# Antibody loops against a DUF4488 domain

The target is a DUF4488 domain-containing protein from Bacteroidota.

Target sequence: MRNVLLTLIISLAVLPASAQDQHIGTWQNNDNGDIGYVKFNAEGYAWFIINNTPQGGPSFTLDGEQCKMTYTVNYDAVPHTVDFIITSLESGQVVEKQLGIFAFKTDYQTMYLCLDLYRRNRPTTFEEDYTMVLARLWQ

Starting antibody Fv, numbered sequentially along each chain: VH: EVQLVESGGGLVQPGGSLRLSCAASGFTLSNYDIHWVRQAPGKGLEWVASIPVNGRNTYYADSVKGRFTISADTSKNTAYLQMNSLRAEDTAVYYCARDGFMHEDYFDYWGQGTLVTVSS VL: DIQMTQSPSSLSASVGDRVTITCRASQSSYSSLAWYQQKPGKAPKLLIYSADNLRSGVPSRFSGSRSGTDFTLTISSLQPEDFATYYCQQLDEYGGTFGQGTKVEIK

Predicted starting complex, target first:
Amino acid sequence: MRNVLLTLIISLAVLPASAQDQHIGTWQNNDNGDIGYVKFNAEGYAWFIINNTPQGGPSFTLDGEQCKMTYTVNYDAVPHTVDFIITSLESGQVVEKQLGIFAFKTDYQTMYLCLDLYRRNRPTTFEEDYTMVLARLWQ
Amino acid sequence: EVQLVESGGGLVQPGGSLRLSCAASGFTLSNYDIHWVRQAPGKGLEWVASIPVNGRNTYYADSVKGRFTISADTSKNTAYLQMNSLRAEDTAVYYCARDGFMHEDYFDYWGQGTLVTVSS
Amino acid sequence: DIQMTQSPSSLSASVGDRVTITCRASQSSYSSLAWYQQKPGKAPKLLIYSADNLRSGVPSRFSGSRSGTDFTLTISSLQPEDFATYYCQQLDEYGGTFGQGTKVEIK
């Protein structure tokens, strides 16, 4: 059923969002790493939940300073890329970026999210030691 | 060092039950799809059951559907195969195996196998 | 369902011979076929994944190839330690389908 013709036509910016929104929701880390959950919302905010404490979203404290964490994704990149951006709400300046790659299992119930937190460079491959295996939570 | 170690095999009468264990070390079991494959004496390999990474769905060969249940306990890093209503044709060496990391199309590590003999 | 037809079921060859084993899939769908070697009393070992990728540590005399639905394992110069049974596997509806096996005997 795939090769239908409708393919095509274009309307560039209005392709169905379902193809580029599979990351949205809450994802549970399957191992005993420091990060238990990762969350993305449709408004462009992200959270890392560490020891049941959220870090991220539109307002949180980082080193005594009020910050927000936003994200951007690029599904056209191979592998897909994600940028997490921490911005000071007081100065308006970016104070940190974390650059990652991600992929899904075929059924989109598992996300592989790879971050090199030490070097802050974007990973080019999914090294097992730096890759979180995340299960989609329902609701 | 990645290892899978099966245990729980033995002699059982037809109609009986047995639970096999697959203890994983050197990797986090819940990050991989886990499979059971069996081999009857002198015969080829037969896939039996699978439990995917998130564990929500399980899959079975038609020959065991309704009688066998695959499961995993992440706190013990161990997978299981519960075998009920055993038949003589279930006699085999049972292997557990995992996929390659982020792969769904081959088994990169296998255990040594555990023998199940079903005879009256 | 994908069915795998593996041939031959057995063969005898001398050390140094080129050996070819074939698996044919019933459908042309994916390139993800694996080859395993199994020696008596031992678990299978992965040789080749995704039709033609050699697993690290496997001798370079082993190779895999694909043409349509036909997959081939080749041993370019058979060695005494290559006496074993070889299985192909293609994943379909989880867990996959194994070929019937090819027993390779050294003359």

Every structure and binding effect here is a computed estimate, and none has been measured.

## The heavy-chain loops

Round 1. With heavy p.Asn31Ala, p.Tyr32Ile and p.Val53Ile, does the antibody bind better or worse than the starting design, the current lead?

Result: Far worse, by prediction. Originally, heavy Asn31 in CDR-H1 rests against target Val133, heavy Tyr32 hydrogen-bonds to target Glu128, and heavy Val53 in CDR-H2 touches target Lys105 and Thr110. Isoleucine cannot make tyrosine's hydrogen bond, but the variant has no reliable placement and the changes cannot be judged separately.

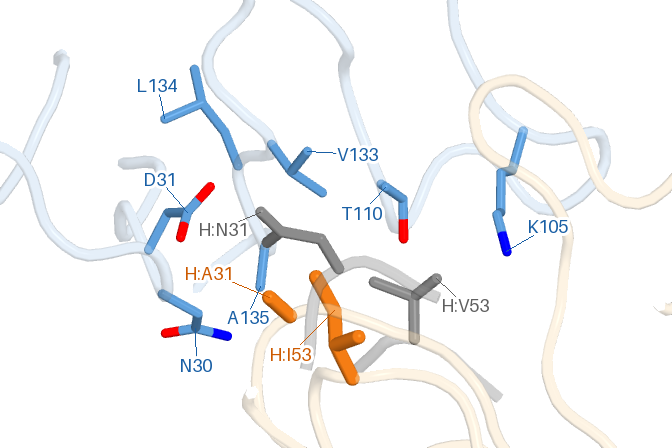
Heavy p.Val53Ile and p.Asn31Ala near target Lys105, Thr110 and Val133, with old side chains gray, new ones orange and target residues blue. Each close-up shows one of several predicted models, with close polar atoms joined by dashes; the text follows the consensus of the predictions, so the two can differ.

Round 2. Would heavy p.Asp33Ala, p.Pro52Asp and p.Arg56Ser strengthen the grip?

Result: No, the predicted grip is much weaker, with no dependable bound arrangement. Alanine cannot keep heavy Asp33's salt bridge to target Lys105. Serine is much shorter than heavy Arg56, which reaches target Trp138 and the Arg136 backbone. Heavy Pro52 has no lasting contact to lose.

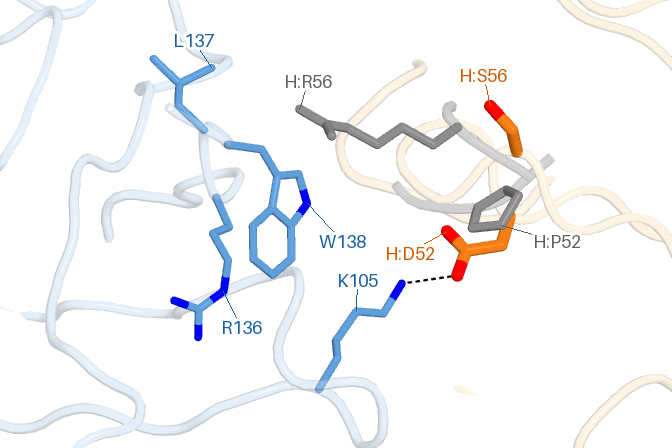
Heavy p.Arg56Ser and p.Pro52Asp with target Lys105, Arg136 and Trp138.

Round 3. How does heavy p.Tyr32Ser alone change affinity?

Result: It probably lowers it sharply, and the modelled placement becomes uncertain. Serine keeps a hydroxyl but is likely too short to bond with target Glu128. The tyrosine ring may also support the loop.

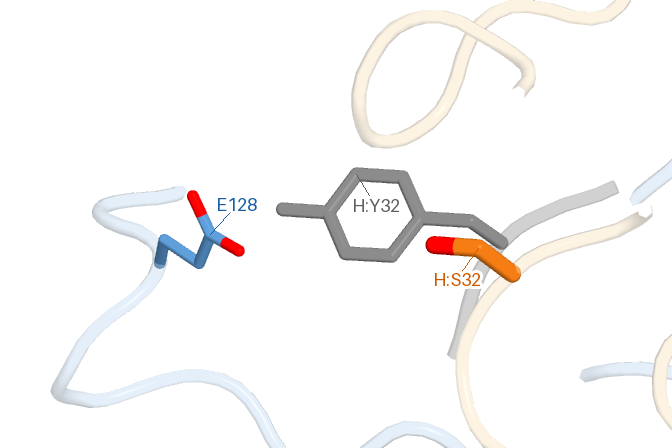
Heavy p.Tyr32Ser beside target Glu128.

Round 4. Is binding better or worse with heavy p.Tyr32Pro, p.Arg56Lys and p.Phe101Asn?

Result: Far worse in the prediction, which finds no trustworthy fit. Besides replacing the partners of target Glu128 and Trp138, these changes remove the CDR-H3 ring lying against target Tyr112, Glu128, Thr131 and Val133. Any of them could contribute.

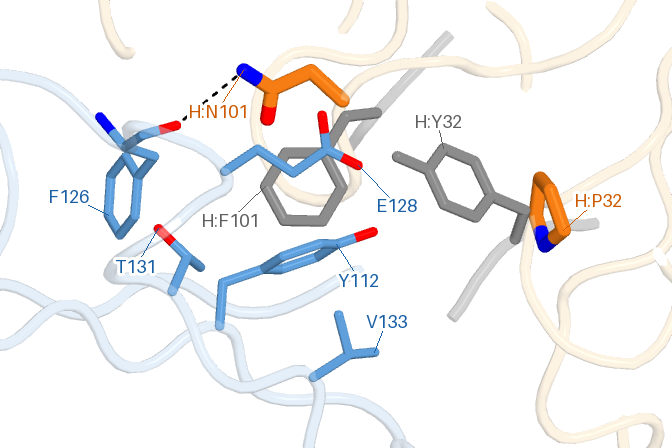
Heavy p.Phe101Asn and p.Tyr32Pro with target Tyr112, Glu128, Thr131 and Val133.

Round 5. Would heavy p.Ser30Gly, p.Asn31Asp and p.Asn54Lys tighten the hold?

Result: No, the computed hold is far weaker and the placement unreliable. In the current lead, heavy Ser30 hydrogen-bonds with target Asn30, while heavy Asn54 only grazes target Gln109, Thr110 and Ala135. Glycine lacks serine's hydroxyl, and an acid at heavy 31 might repel target Asp31, though neither effect is isolated.

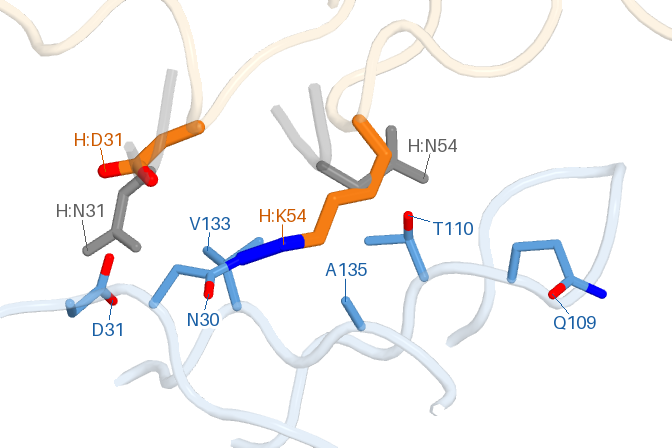
Heavy p.Asn54Lys and p.Asn31Asp with target Asn30, Asp31, Thr110 and Val133.

## CDR-H3 and CDR-H2

Round 6. What does heavy p.Glu104Asp do to affinity?

Result: It probably leaves it unchanged. The CDR-H3 glutamate forms a salt bridge with target Lys105 and a hydrogen bond with target Thr106. The shorter aspartate keeps neither, and heavy Phe101 loses touch with target Tyr112. These contacts appear dispensable, but the change is not kept.

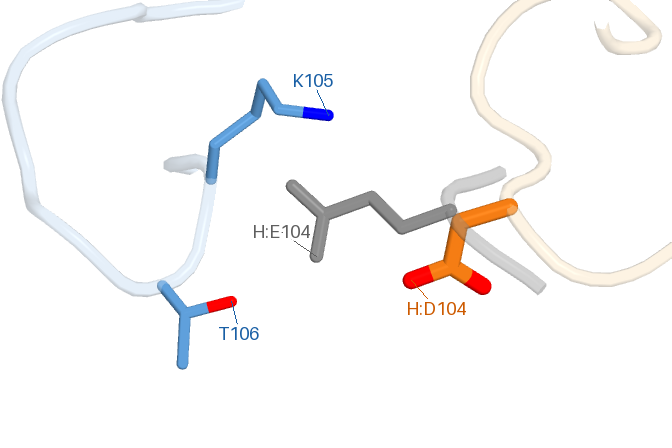
Heavy p.Glu104Asp beside target Lys105 and Thr106.

Round 7. Is the antibody's hold on the target firmer or looser with heavy p.Phe101Lys?

Result: Far looser in the model, with no credible bound position. Lysine might seem to suit target Glu128, but this patch also includes target Tyr112, Thr131 and Val133. A flexible, charged chain presumably covers them poorly compared with a flat hydrophobic ring.

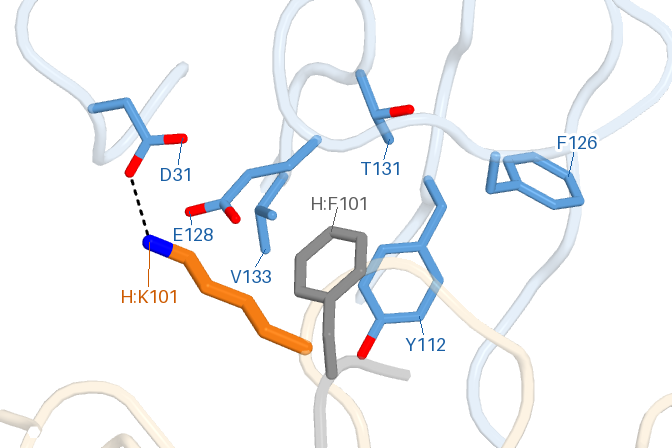
Heavy p.Phe101Lys among target Tyr112, Glu128, Thr131 and Val133.

Round 8. Would heavy p.Asn54His strengthen the grip?

Result: No, predicted binding stays roughly level. Where asparagine only grazes the surface, histidine hydrogen-bonds to target Asn30 and the Val133 backbone and lies against target Val133 and Ala135. However, heavy Ser30 loses a backbone bond to target Asn30, and heavy Phe101 leaves target Tyr112. Gains and losses may cancel, and the starting design remains the current lead.

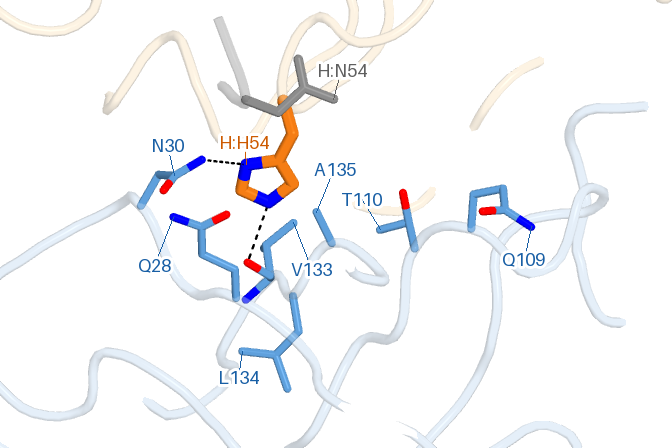
Heavy p.Asn54His with target Asn30, Val133 and Ala135.

## CDR-H1 and CDR-H2

Round 9. How do heavy p.Ser30Ile, p.Pro52Asp and p.Gly55Ile affect affinity?

Result: They probably raise it, and this design becomes the current lead. Heavy Ile30 trades serine's hydrogen bonds for close contact with target Asn30. Two previously idle CDR-H2 positions now engage: heavy Ile55 covers target Gln109 and Ala135, and heavy Asp52 forms a salt bridge with target Lys105, despite sitting near the like charge of target Asp107.

Elsewhere, heavy Tyr32, Asn54 and Glu104 gain contact with target Glu128, Val133 and Thr106, respectively, while heavy Arg56 leaves target Trp138 and heavy Phe101 leaves target Tyr112. No single change can take the credit. Heavy Asp52 also appears in round 2, so its effect may depend on its company, or the other changes may dominate there.

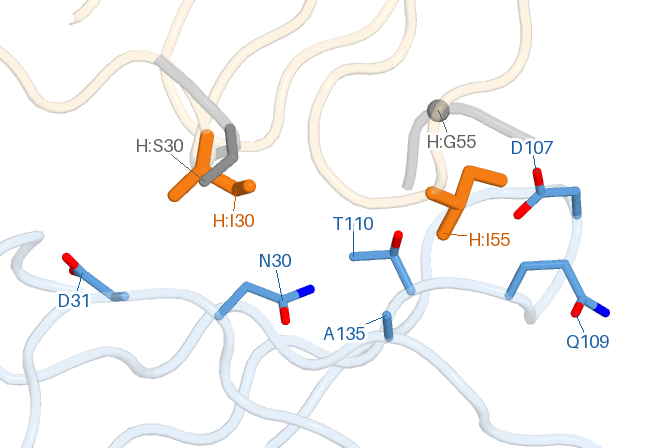
Heavy p.Ser30Ile and p.Gly55Ile with target Asn30, Gln109 and Ala135.

Round 10. With heavy p.Asn31Arg, does the antibody bind better or worse than the current lead?

Result: Better, by prediction, and the change is carried forward. Asparagine simply rests on target Val133. Arginine keeps that contact, forms salt bridges with target Asp31 and Glu128, and hydrogen-bonds to the backbone of target Glu128 and Thr131. A long, positive side chain seems well matched to this acidic patch. The antibody shifts, easing heavy Tyr32 and Glu104 out of their newly gained packing.

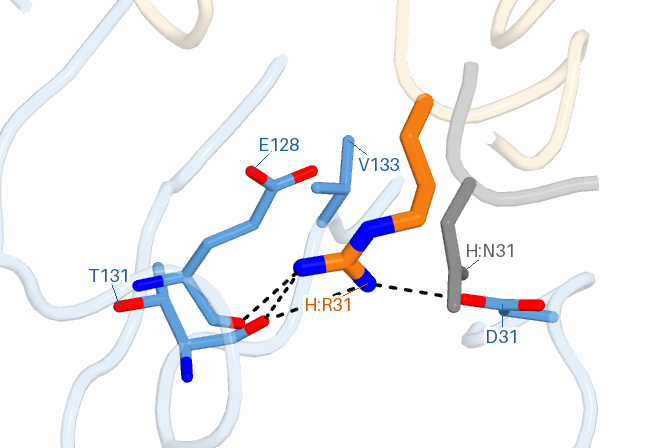
Heavy p.Asn31Arg with target Asp31, Glu128, Thr131 and Val133.

## CDR-H3, CDR-H1 and the light chain

Round 11. Would heavy p.His103Glu improve the hold?

Result: No, the modelled hold is about the same, and the current lead stands. This CDR-H3 histidine only brushes target Met1, Asn3 and Val4, and glutamate makes no lasting contact. The antibody moves, but there is apparently little to lose here.

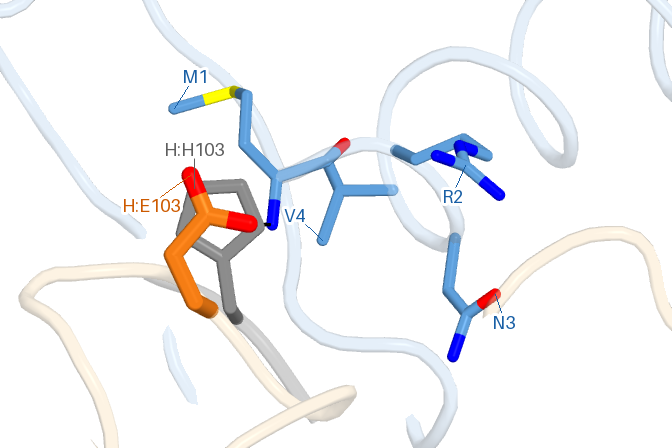
Heavy p.His103Glu near target Met1, Asn3 and Val4.

Round 12. How does affinity respond to heavy p.Leu29Ile with light p.Ser32Asp and p.Asp92Tyr?

Result: It probably stays put, and none of the changes is kept. These CDR-H1, CDR-L1 and CDR-L3 positions make no persistent target contact before or after, although the antibody's position shifts.

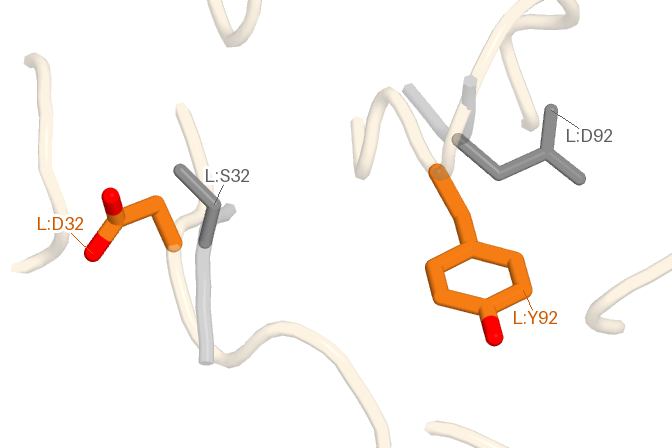
Light p.Asp92Tyr and p.Ser32Asp, with no target residue close enough to draw.

Round 13. Is binding better or worse with light p.Tyr94Asn?

Result: Neither; predicted binding looks about equal, so the tyrosine stays. Neither side chain engages the target from this CDR-L3 position, which likely makes the ring expendable.

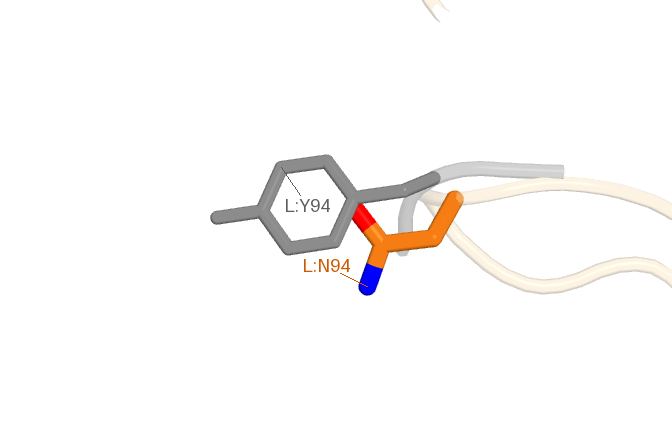
Light p.Tyr94Asn, with no target residue near enough to show.

Round 14. Would heavy p.Glu104Asp strengthen the grip of the current lead?

Result: No, computed binding stays roughly where it is, and the change is set aside. Aspartate gives up glutamate's contact with target Lys105 and its hydrogen bond to target Thr106, and the antibody shifts. As in round 6, these contacts seem to add little.

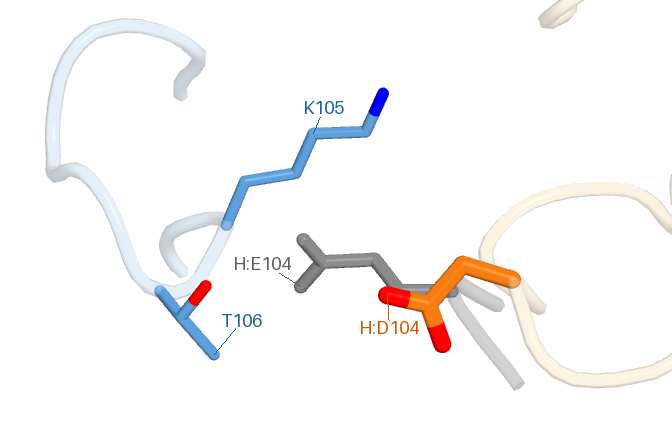
Heavy p.Glu104Asp next to target Lys105 and Thr106.

Round 15. How do heavy p.Ile30Val and p.Phe101Met, with light p.Ser31Gly, change affinity?

Result: They probably lower it. Valine keeps isoleucine's contacts with target Asn30 and Asp31, and light 31 stays disengaged. Heavy Phe101, which in the current lead again touches target Tyr112, gives way to a methionine that meets target Tyr112, Glu128 and Thr131 but misses Val133. The antibody shifts, and heavy Asn54 gains hydrogen bonds to target Asn30. Losing the ring is a plausible cause, though it is not isolated.

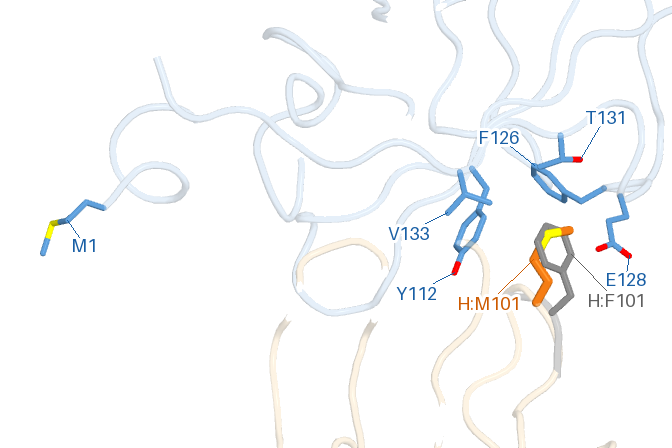
Heavy p.Phe101Met among target Tyr112, Glu128, Thr131 and Val133.

Round 16. With heavy p.Asp33Glu, does the antibody hold the target more or less tightly?

Result: Less tightly, by prediction. Both acids form a salt bridge with target Lys105, so the contacts do not explain the drop. The longer side chain may force the accompanying shift in the antibody's position.

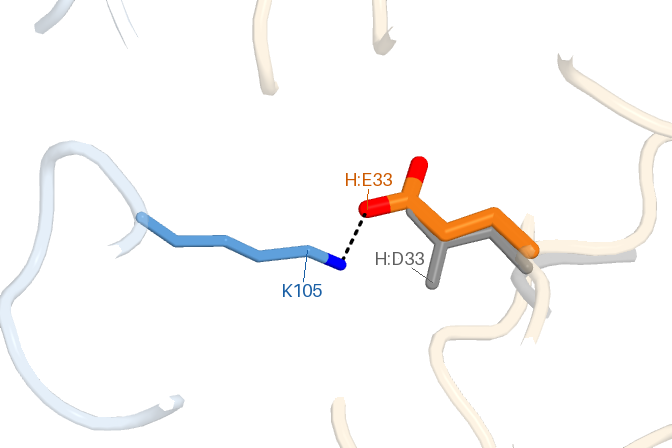
Heavy p.Asp33Glu beside target Lys105.

## The whole interface

The best design comes from round 10 and carries heavy p.Ser30Ile, p.Asn31Arg, p.Pro52Asp and p.Gly55Ile. It is predicted to bind far better than the starting design, with a confidently modelled interface.

Final sequence: VH: EVQLVESGGGLVQPGGSLRLSCAASGFTLIRYDIHWVRQAPGKGLEWVASIDVNIRNTYYADSVKGRFTISADTSKNTAYLQMNSLRAEDTAVYYCARDGFMHEDYFDYWGQGTLVTVSS VL: DIQMTQSPSSLSASVGDRVTITCRASQSSYSSLAWYQQKPGKAPKLLIYSADNLRSGVPSRFSGSRSGTDFTLTISSLQPEDFATYYCQQLDEYGGTFGQGTKVEIK

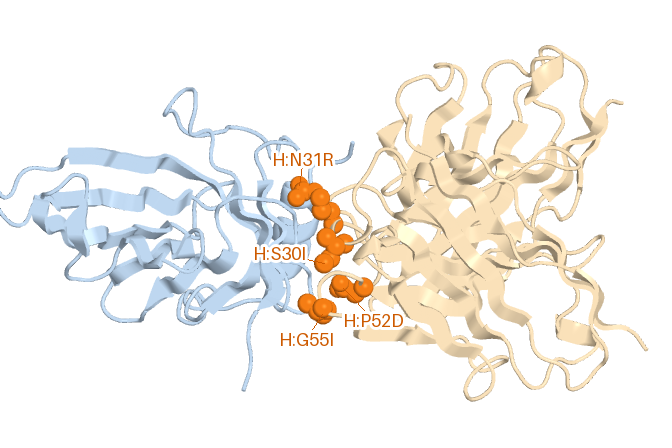
The final complex, with the target pale blue, the binder pale orange and side chains that differ from the start as orange spheres.

The predictions favor an interface carried by the heavy chain. Around target Glu128, they favor arginine at heavy 31, reaching target Asp31 as well, tyrosine at heavy 32, and phenylalanine at heavy 101 to cover target Tyr112, Thr131 and Val133. Opposite target Lys105, they prefer aspartate to glutamate at heavy 33. Heavy Ile30, Asp52 and Ile55 are favored as a group, adding hydrophobic bulk against target Asn30, Gln109 and Ala135 and another acid beside target Lys105.

The changes tried at heavy 103 and 104, histidine at heavy 54, and those at light 32, 92 and 94 make little predicted difference. The models argue against shrinking heavy Tyr32, swapping the ring of heavy Phe101 for a charged chain, or lengthening heavy Asp33.